Edits to a minibinder for a Burkholderia Tox-REase-5 domain-containing protein

Target sequence: MQRRNWSMSDNSREYQGRITGFPYSVEEAWSMEWVWQRDFDGFRPESCLLIEAKAKYDQFLNKLDVPYTKAFDDMEEQAAGQAAIVDDHPPARLKWYFQTERTWNYMRAPLARLHIQSEWVP

Starting binder sequence: NLEEEQELAREMAYNLVELRFHNGKIPGFDKDKLRIEIVSAEFTSDGKLRVDAKVESFDDNGKKLSERIVTIEEPLNQ

In silico complex, binder last:
Amino acid sequence: MQRRNWSMSDNSREYQGRITGFPYSVEEAWSMEWVWQRDFDGFRPESCLLIEAKAKYDQFLNKLDVPYTKAFDDMEEQAAGQAAIVDDHPPARLKWYFQTERTWNYMRAPLARLHIQSEWVP
Amino acid sequence: NLEEEQELAREMAYNLVELRFHNGKIPGFDKDKLRIEIVSAEFTSDGKLRVDAKVESFDDNGKKLSERIVTIEEPLNQ
């Protein structure tokens, strides 16, 4: 568990802390994260589950729910990097949580192809 | 209106910076002992989101060691 001072919106920092249960401070601009070859937002040791939490990314989708920036390409790259680590370490698993439904609907198929569980949790 | 556009630009900037740091695409940064702040974010006339981020590094006692501005330009017509 490592302290990180990422540039995050207040909402993103709150969501990550709420989903992972890790300590954070919006006012002091830090989060605790899980470091295991790469950063993961959290870890649940009782189920060997690594956690990623994505807050509000719908602004990178157009009216037809098609990405119009490279933000979702970057997100898929993050998922692939995490998946590569997790696949090498059974019984570890990875689950992504999405605050918003539109982003979750776009990402659930790419994540499933990487064997990453996902869930929409507002 | 201009205020709504500026707020959208800042929200997008936060998310882009987060993704780029997770993927190691901002060179020269160790993830330990850093603070990253969005200084400005704006949509440009040539169809990009331009982000200036201030990156500060600190020692183990919380003393600032360095500060620099990193500029990111994201094309919006992909």

Every structure and outcome here comes from computed predictions of the interface, and none from measurement.

1. Does E37K strengthen the binding of the binder to the target? Prediction: no, binding stays about the same. Glu37, on the binder's first strand, only grazes target Ser7, and lysine does likewise. So marginal a contact probably leaves the charge with little to influence. The starting design remains the running best.

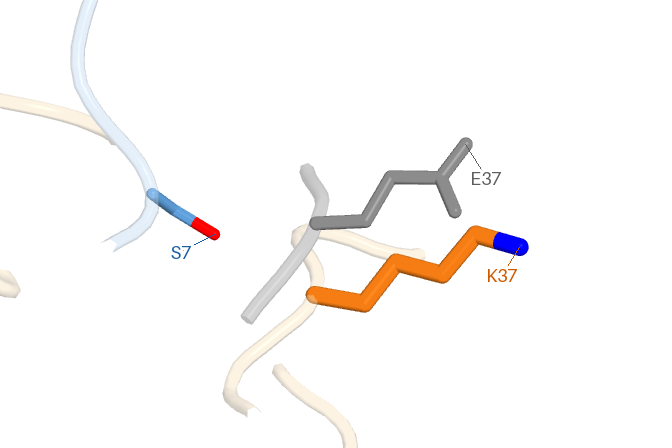
E37K beside target Ser7, with the old side chain gray, the new one orange and the target's residues blue. These views use one predicted model apiece and draw its polar contacts as dashes; the text goes by what most predictions agree on, which may be fewer bonds.

2. What is the binding outcome of M12I? Prediction: a reduction. Met12, in the binder's first helix, rests against target Gln59 and Phe60. The isoleucine candidate cannot be placed reliably on the target, so its contacts are unknown. A shorter, branched side chain may lack methionine's flexible reach. Met12 stays.

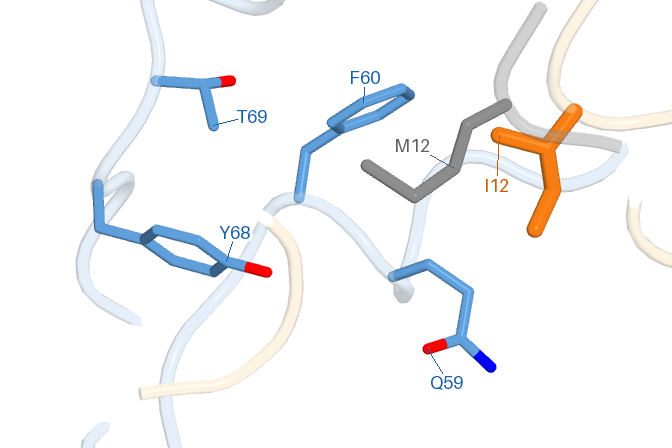
M12I with target Gln59, Phe60, Tyr68 and Thr69.

3. Briefly, what does L19M do to binding? Prediction: it impairs it. Leu19, in the binder's first helix, nestles among target Tyr57, Ala71, Asp74 and Met75. With methionine, the model yields no dependable arrangement of the complex. Both side chains are hydrophobic, which suggests that this site also selects for shape. The edit is dropped.

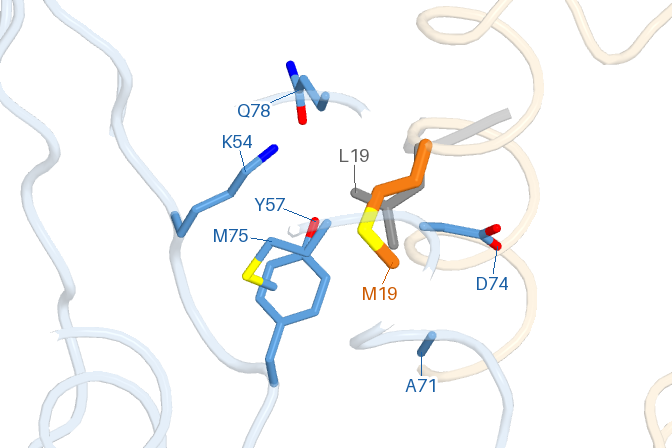
L19M among target Tyr57, Ala71, Asp74 and Met75.

4. Does H22E reduce how well the binder holds onto the target? Prediction: no, the hold is essentially unaffected. His22, in the binder's first helix, lies against target Gln78 and hydrogen-bonds through its backbone to target Arg38. Glutamate keeps both contacts and reaches target Trp6, but sits near the like charge of target Glu33, while binder Lys25 loses its salt bridge to target Asp74. Gains and costs may cancel, and His22 stays.

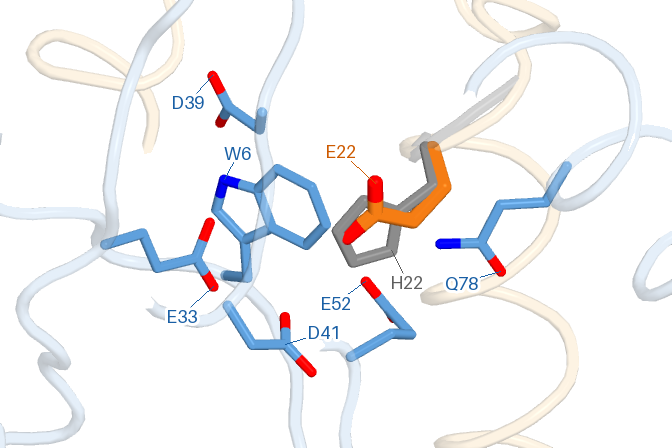
H22E with target Trp6, Glu33, Asp39, Asp41, Glu52 and Gln78.

5. Does I36S strengthen binding? Prediction: yes, by a large margin. Ile36, on the binder's first strand, pairs backbone to backbone with target Asn5 and leans on target Ser7. Serine keeps the pairing and adds hydrogen bonds to both the side chain and backbone of Ser7. A small hydroxyl-bearing residue appears to suit this polar loop better than a bulky hydrocarbon. The gain comes even though binder Glu18 loses its hydrogen bond to target Tyr57, and binder Arg20 and Lys25 lose their salt bridges to target Asp74. This candidate becomes the running best.

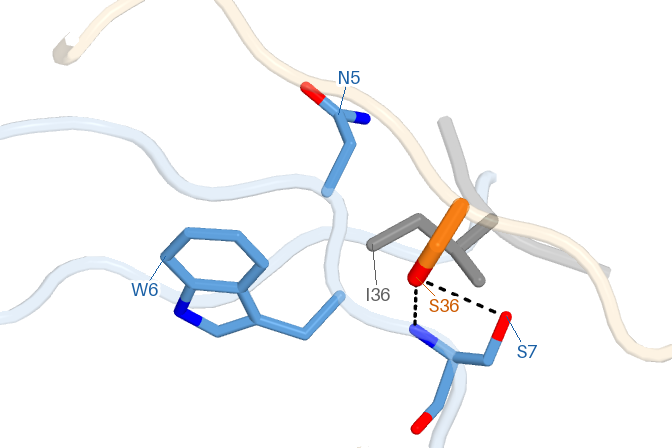
I36S beside target Asn5, Trp6 and Ser7.

6. What is the binding outcome of N15Y/P75Q? Prediction: a large reduction. Asn15, in the binder's first helix, hydrogen-bonds to the backbone of target Lys56 and touches target Tyr57 and Phe60. Tyrosine still meets those rings but trades the backbone bond for one to target Ser9. Position 75, on the binder's third strand, only skims target Tyr68 and Thr69 as either residue. Tyrosine's bulk, the lost bond or the loss of proline's rigidity could be responsible, and the pair cannot separate them. Neither edit is kept.

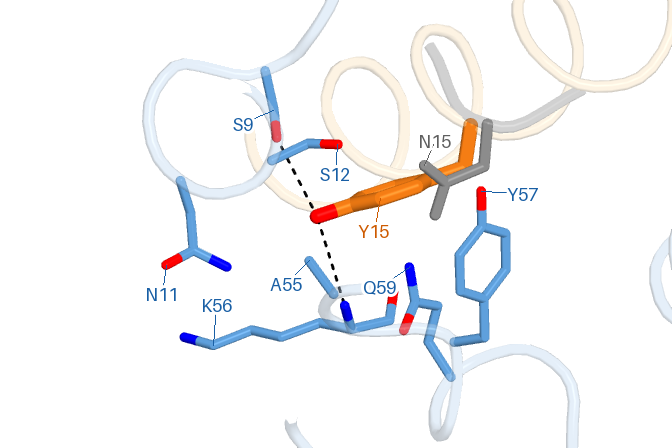
N15Y with target Ser9, Lys56, Tyr57 and Gln59.

7. In brief, how does L76I affect binding? Prediction: it impairs it severely. Leu76, in the binder's terminal loop, lies against target Tyr68. Isoleucine keeps that contact and adds target Thr69, and binder Arg20 regains its salt bridge to target Asp74. These contacts do not explain the drop. Leu76 stays.

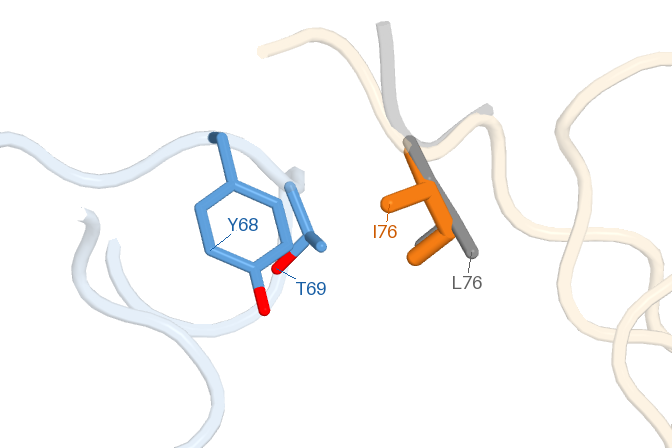
L76I beside target Tyr68 and Thr69.

8. Does L19N loosen the binder's hold on the target? Prediction: yes, the hold is greatly reduced. Binder Leu19 fills the site formed by target Tyr57, Ala71, Asp74 and Met75, whereas the asparagine candidate has no trustworthy bound position. A polar amide is probably costly to bury in these mostly nonpolar surroundings. The running best is unchanged.

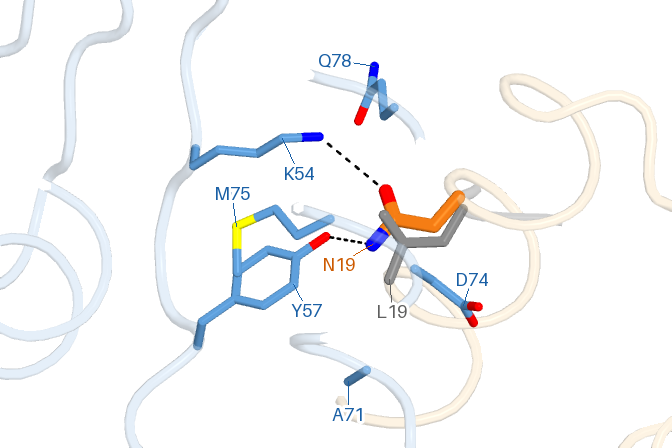
L19N among target Tyr57, Ala71, Asp74 and Met75.

9. Does N23Q/Q78E strengthen binding? Prediction: no, binding gets much weaker. Asn23, in the binder's first helix, hydrogen-bonds to the backbone of target Asp74 and Gln78. The longer glutamine keeps only the first of those bonds and loses contact with target Glu77. At the binder's own position 78, glutamate touches target Tyr68 as glutamine does. A poorer amide fit at position 23 is plausible, but the added terminal charge may also matter. Both edits are dropped.

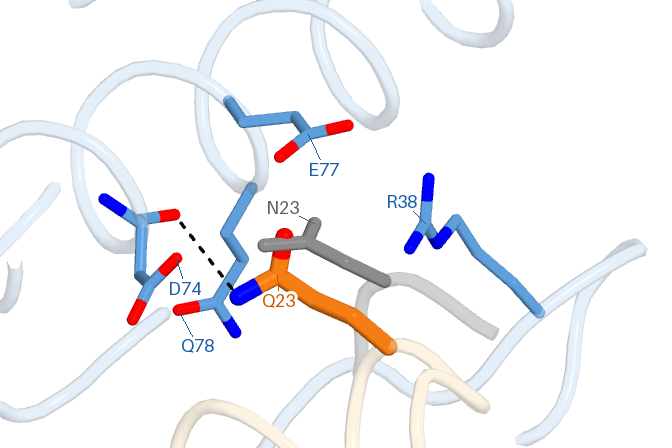
N23Q with target Arg38, Asp74, Glu77 and Gln78.

10. What is the binding outcome of H22Q? Prediction: a reduction. In the running best, binder His22 rests on target Gln78. Glutamine keeps that contact, reaches target Trp6 and hydrogen-bonds to target Lys54 and Gln78, while binder Asn23 loses touch with target Glu77. The contacts give no clear reason for the decline, though a new hydrogen bond need not repay the cost of shedding water. His22 stays.

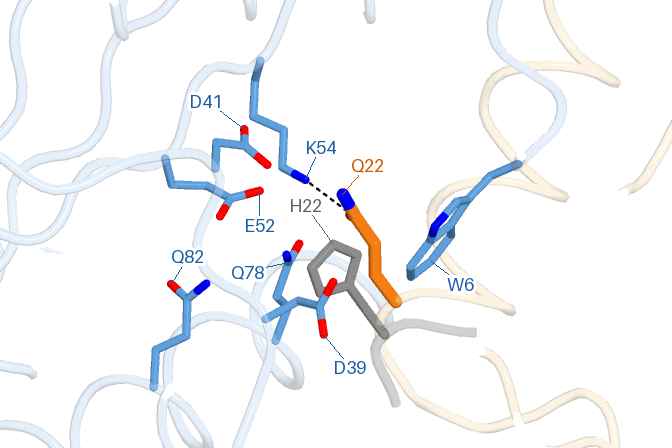
H22Q with target Trp6, Lys54 and Gln78.

11. Briefly, what does N15D/H22E do to binding? Prediction: it has no appreciable effect. At binder position 15, aspartate still touches target Tyr57 and Phe60, but hydrogen-bonds to target Gln59 instead of the Lys56 backbone. Binder Glu22 keeps the contact with target Gln78 and adds a backbone hydrogen bond to target Arg38, yet lies near the target's acidic Glu33, Asp41 and Glu52. Aspartate may be tolerated because it matches asparagine in size. Neither edit is carried forward.

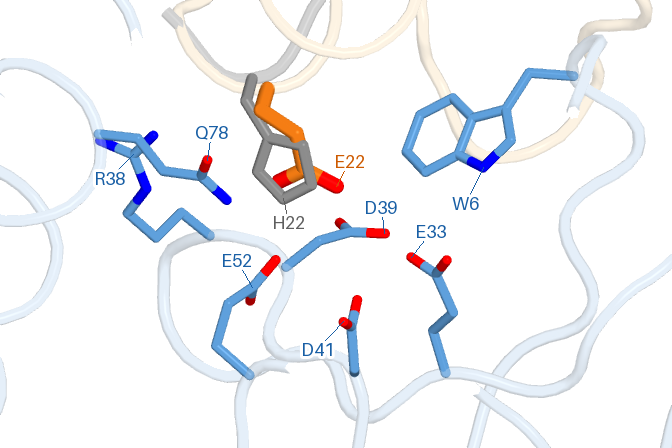
H22E with target Glu33, Arg38, Asp41, Glu52 and Gln78.

12. Does I38A reduce how well the binder holds on? Prediction: yes, the hold is reduced. Ile38, on the binder's first strand, presses against target Ser7. Alanine gives up that packing and makes a backbone hydrogen bond to the same residue. Isoleucine's bulk, or its preference for strands, may be worth more than the new bond. Ile38 stays.

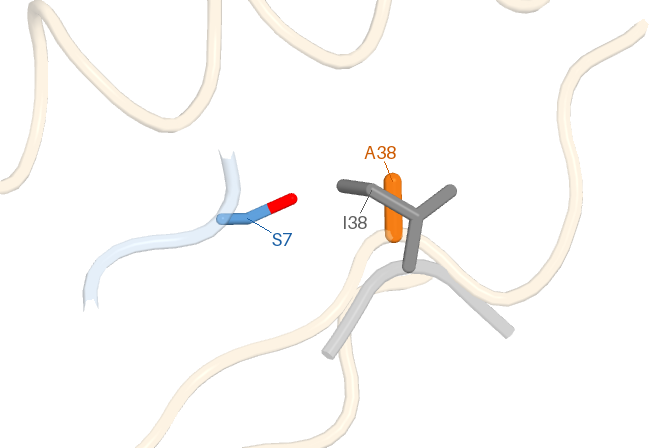
I38A beside target Ser7.

13. Does L34S/Q78V strengthen binding? Prediction: yes, it does. Leu34, on the binder's first strand, just brushes target Asn5 and Trp6, and serine brushes only Asn5. At the binder's terminus, Val78 keeps glutamine's contact with target Tyr68, adds a backbone-to-backbone hydrogen bond with it and reaches target Thr69. Binder Phe29 also settles against target Trp6. A better-seated tail could explain the gain, but neither edit is tested alone. Both enter the running best.

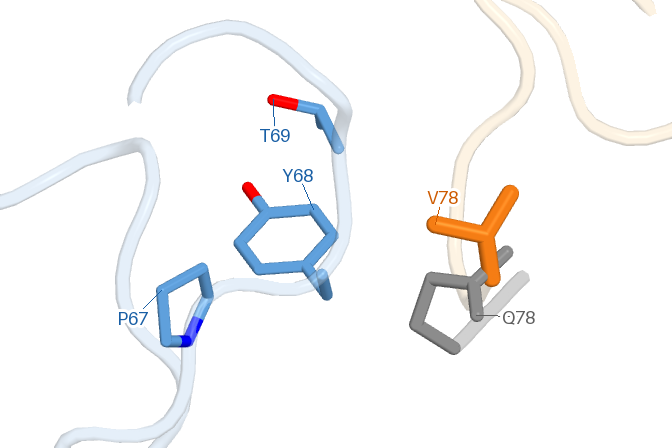
Q78V beside target Pro67, Tyr68 and Thr69.

14. What is the binding outcome of K31G? Prediction: no meaningful shift. Lys31, in a binder loop, lies along target Arg4 and Trp6 and hydrogen-bonds through its backbone to Arg4. Glycine hardly reaches the target, and binder Asp32 loses its salt bridge to Arg4. Target Asn5 loses its backbone bond with binder Ser36 but gains a bond from binder Ser34, which may partly compensate. Lys31 stays.

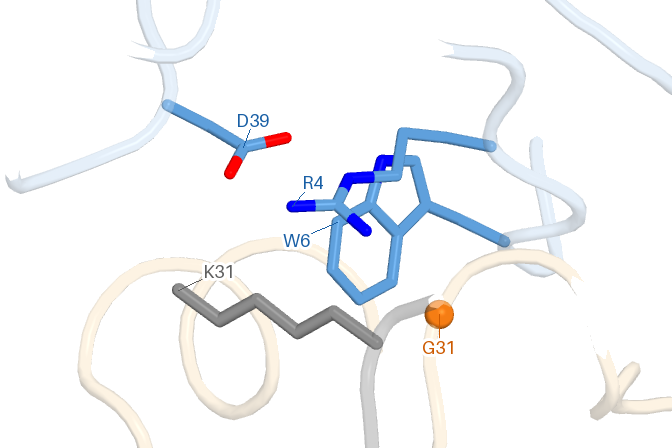
K31G with target Arg4, Trp6 and Asp39.

15. In short, how does L19T affect binding? Prediction: it impairs it greatly. Threonine at binder position 19 hydrogen-bonds to target Tyr57 and still touches target Asp74, but gives up leucine's packing against target Tyr57, Ala71 and Met75. Binder Ser36 also loses a hydrogen bond to target Ser7. A small polar residue probably leaves this hydrophobic site underfilled. Leu19 stays.

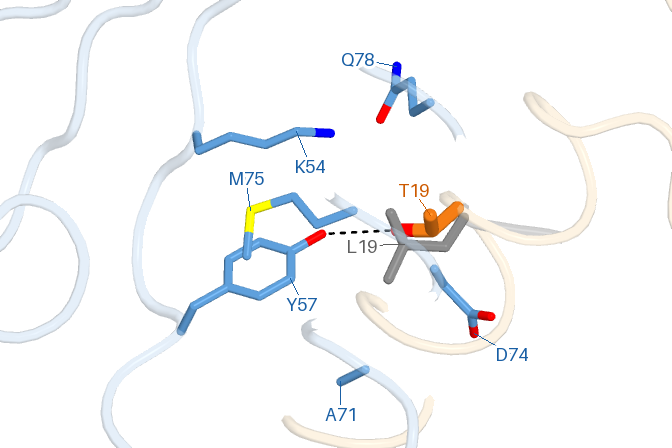
L19T among target Tyr57, Ala71, Asp74 and Met75.

16. Does F21I loosen the binder's hold on the target? Prediction: no, the hold becomes firmer. Phe21, in the binder's first helix, sits against target Trp6, and so does isoleucine. Nearby, binder Ser36 gains contact with Trp6 and a backbone-to-backbone hydrogen bond with target Ser7, while binder Glu18 meets target Met8. The smaller hydrophobic side chain may let this target loop settle closer. This candidate becomes the running best.

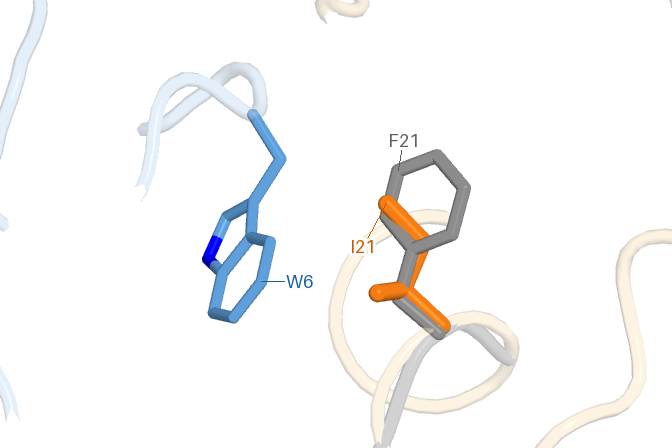
F21I beside target Trp6.

The best design overall carries F21I/L34S/I36S/Q78V and is predicted to bind far better than the start, with a confidently modelled interface.

Final binder sequence: NLEEEQELAREMAYNLVELRIHNGKIPGFDKDKSRSEIVSAEFTSDGKLRVDAKVESFDDNGKKLSERIVTIEEPLNV

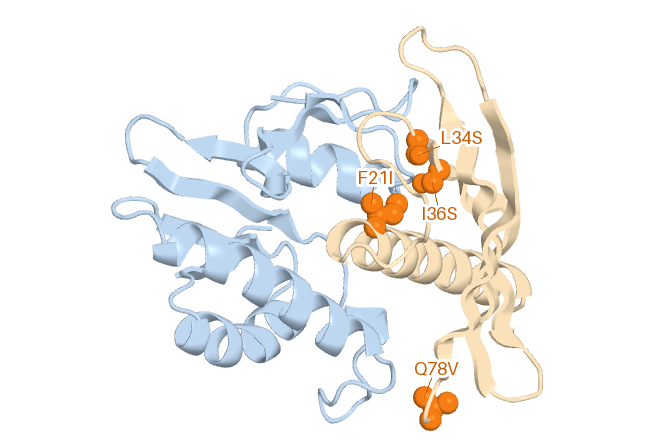
The whole final complex, with the target pale blue, the binder pale orange and the side chains that differ from the start as orange spheres.

The predictions favor a binder whose first helix fits the target's hydrophobic surface around Tyr57, Phe60, Ala71 and Met75. Leucine is preferred at binder position 19, where methionine fares worse and the polar replacements far worse, and methionine is preferred to isoleucine at position 12. Binder Asn15 and Asn23 offer short amides that bond to the target's backbone. Enlarging them looks risky, although that evidence comes only from paired edits.

Along the target loop from Asn5 to Met8, the predictions favor a small hydrogen-bonding serine at binder position 36, isoleucine over phenylalanine at 21, and isoleucine over alanine at 38. Beside target Tyr68, they favor keeping binder Leu76 and avoiding isoleucine there, while binder Val78 is supported only together with Ser34. Binder positions 31 and 37 tolerate the edits tried, and position 22 accepts glutamate but fares worse with glutamine. Extra polar contacts are not worth pursuing at the expense of fit: the salt bridge from binder Arg20 to target Asp74 returns in several candidates predicted to bind much more weakly, and the best design does without it.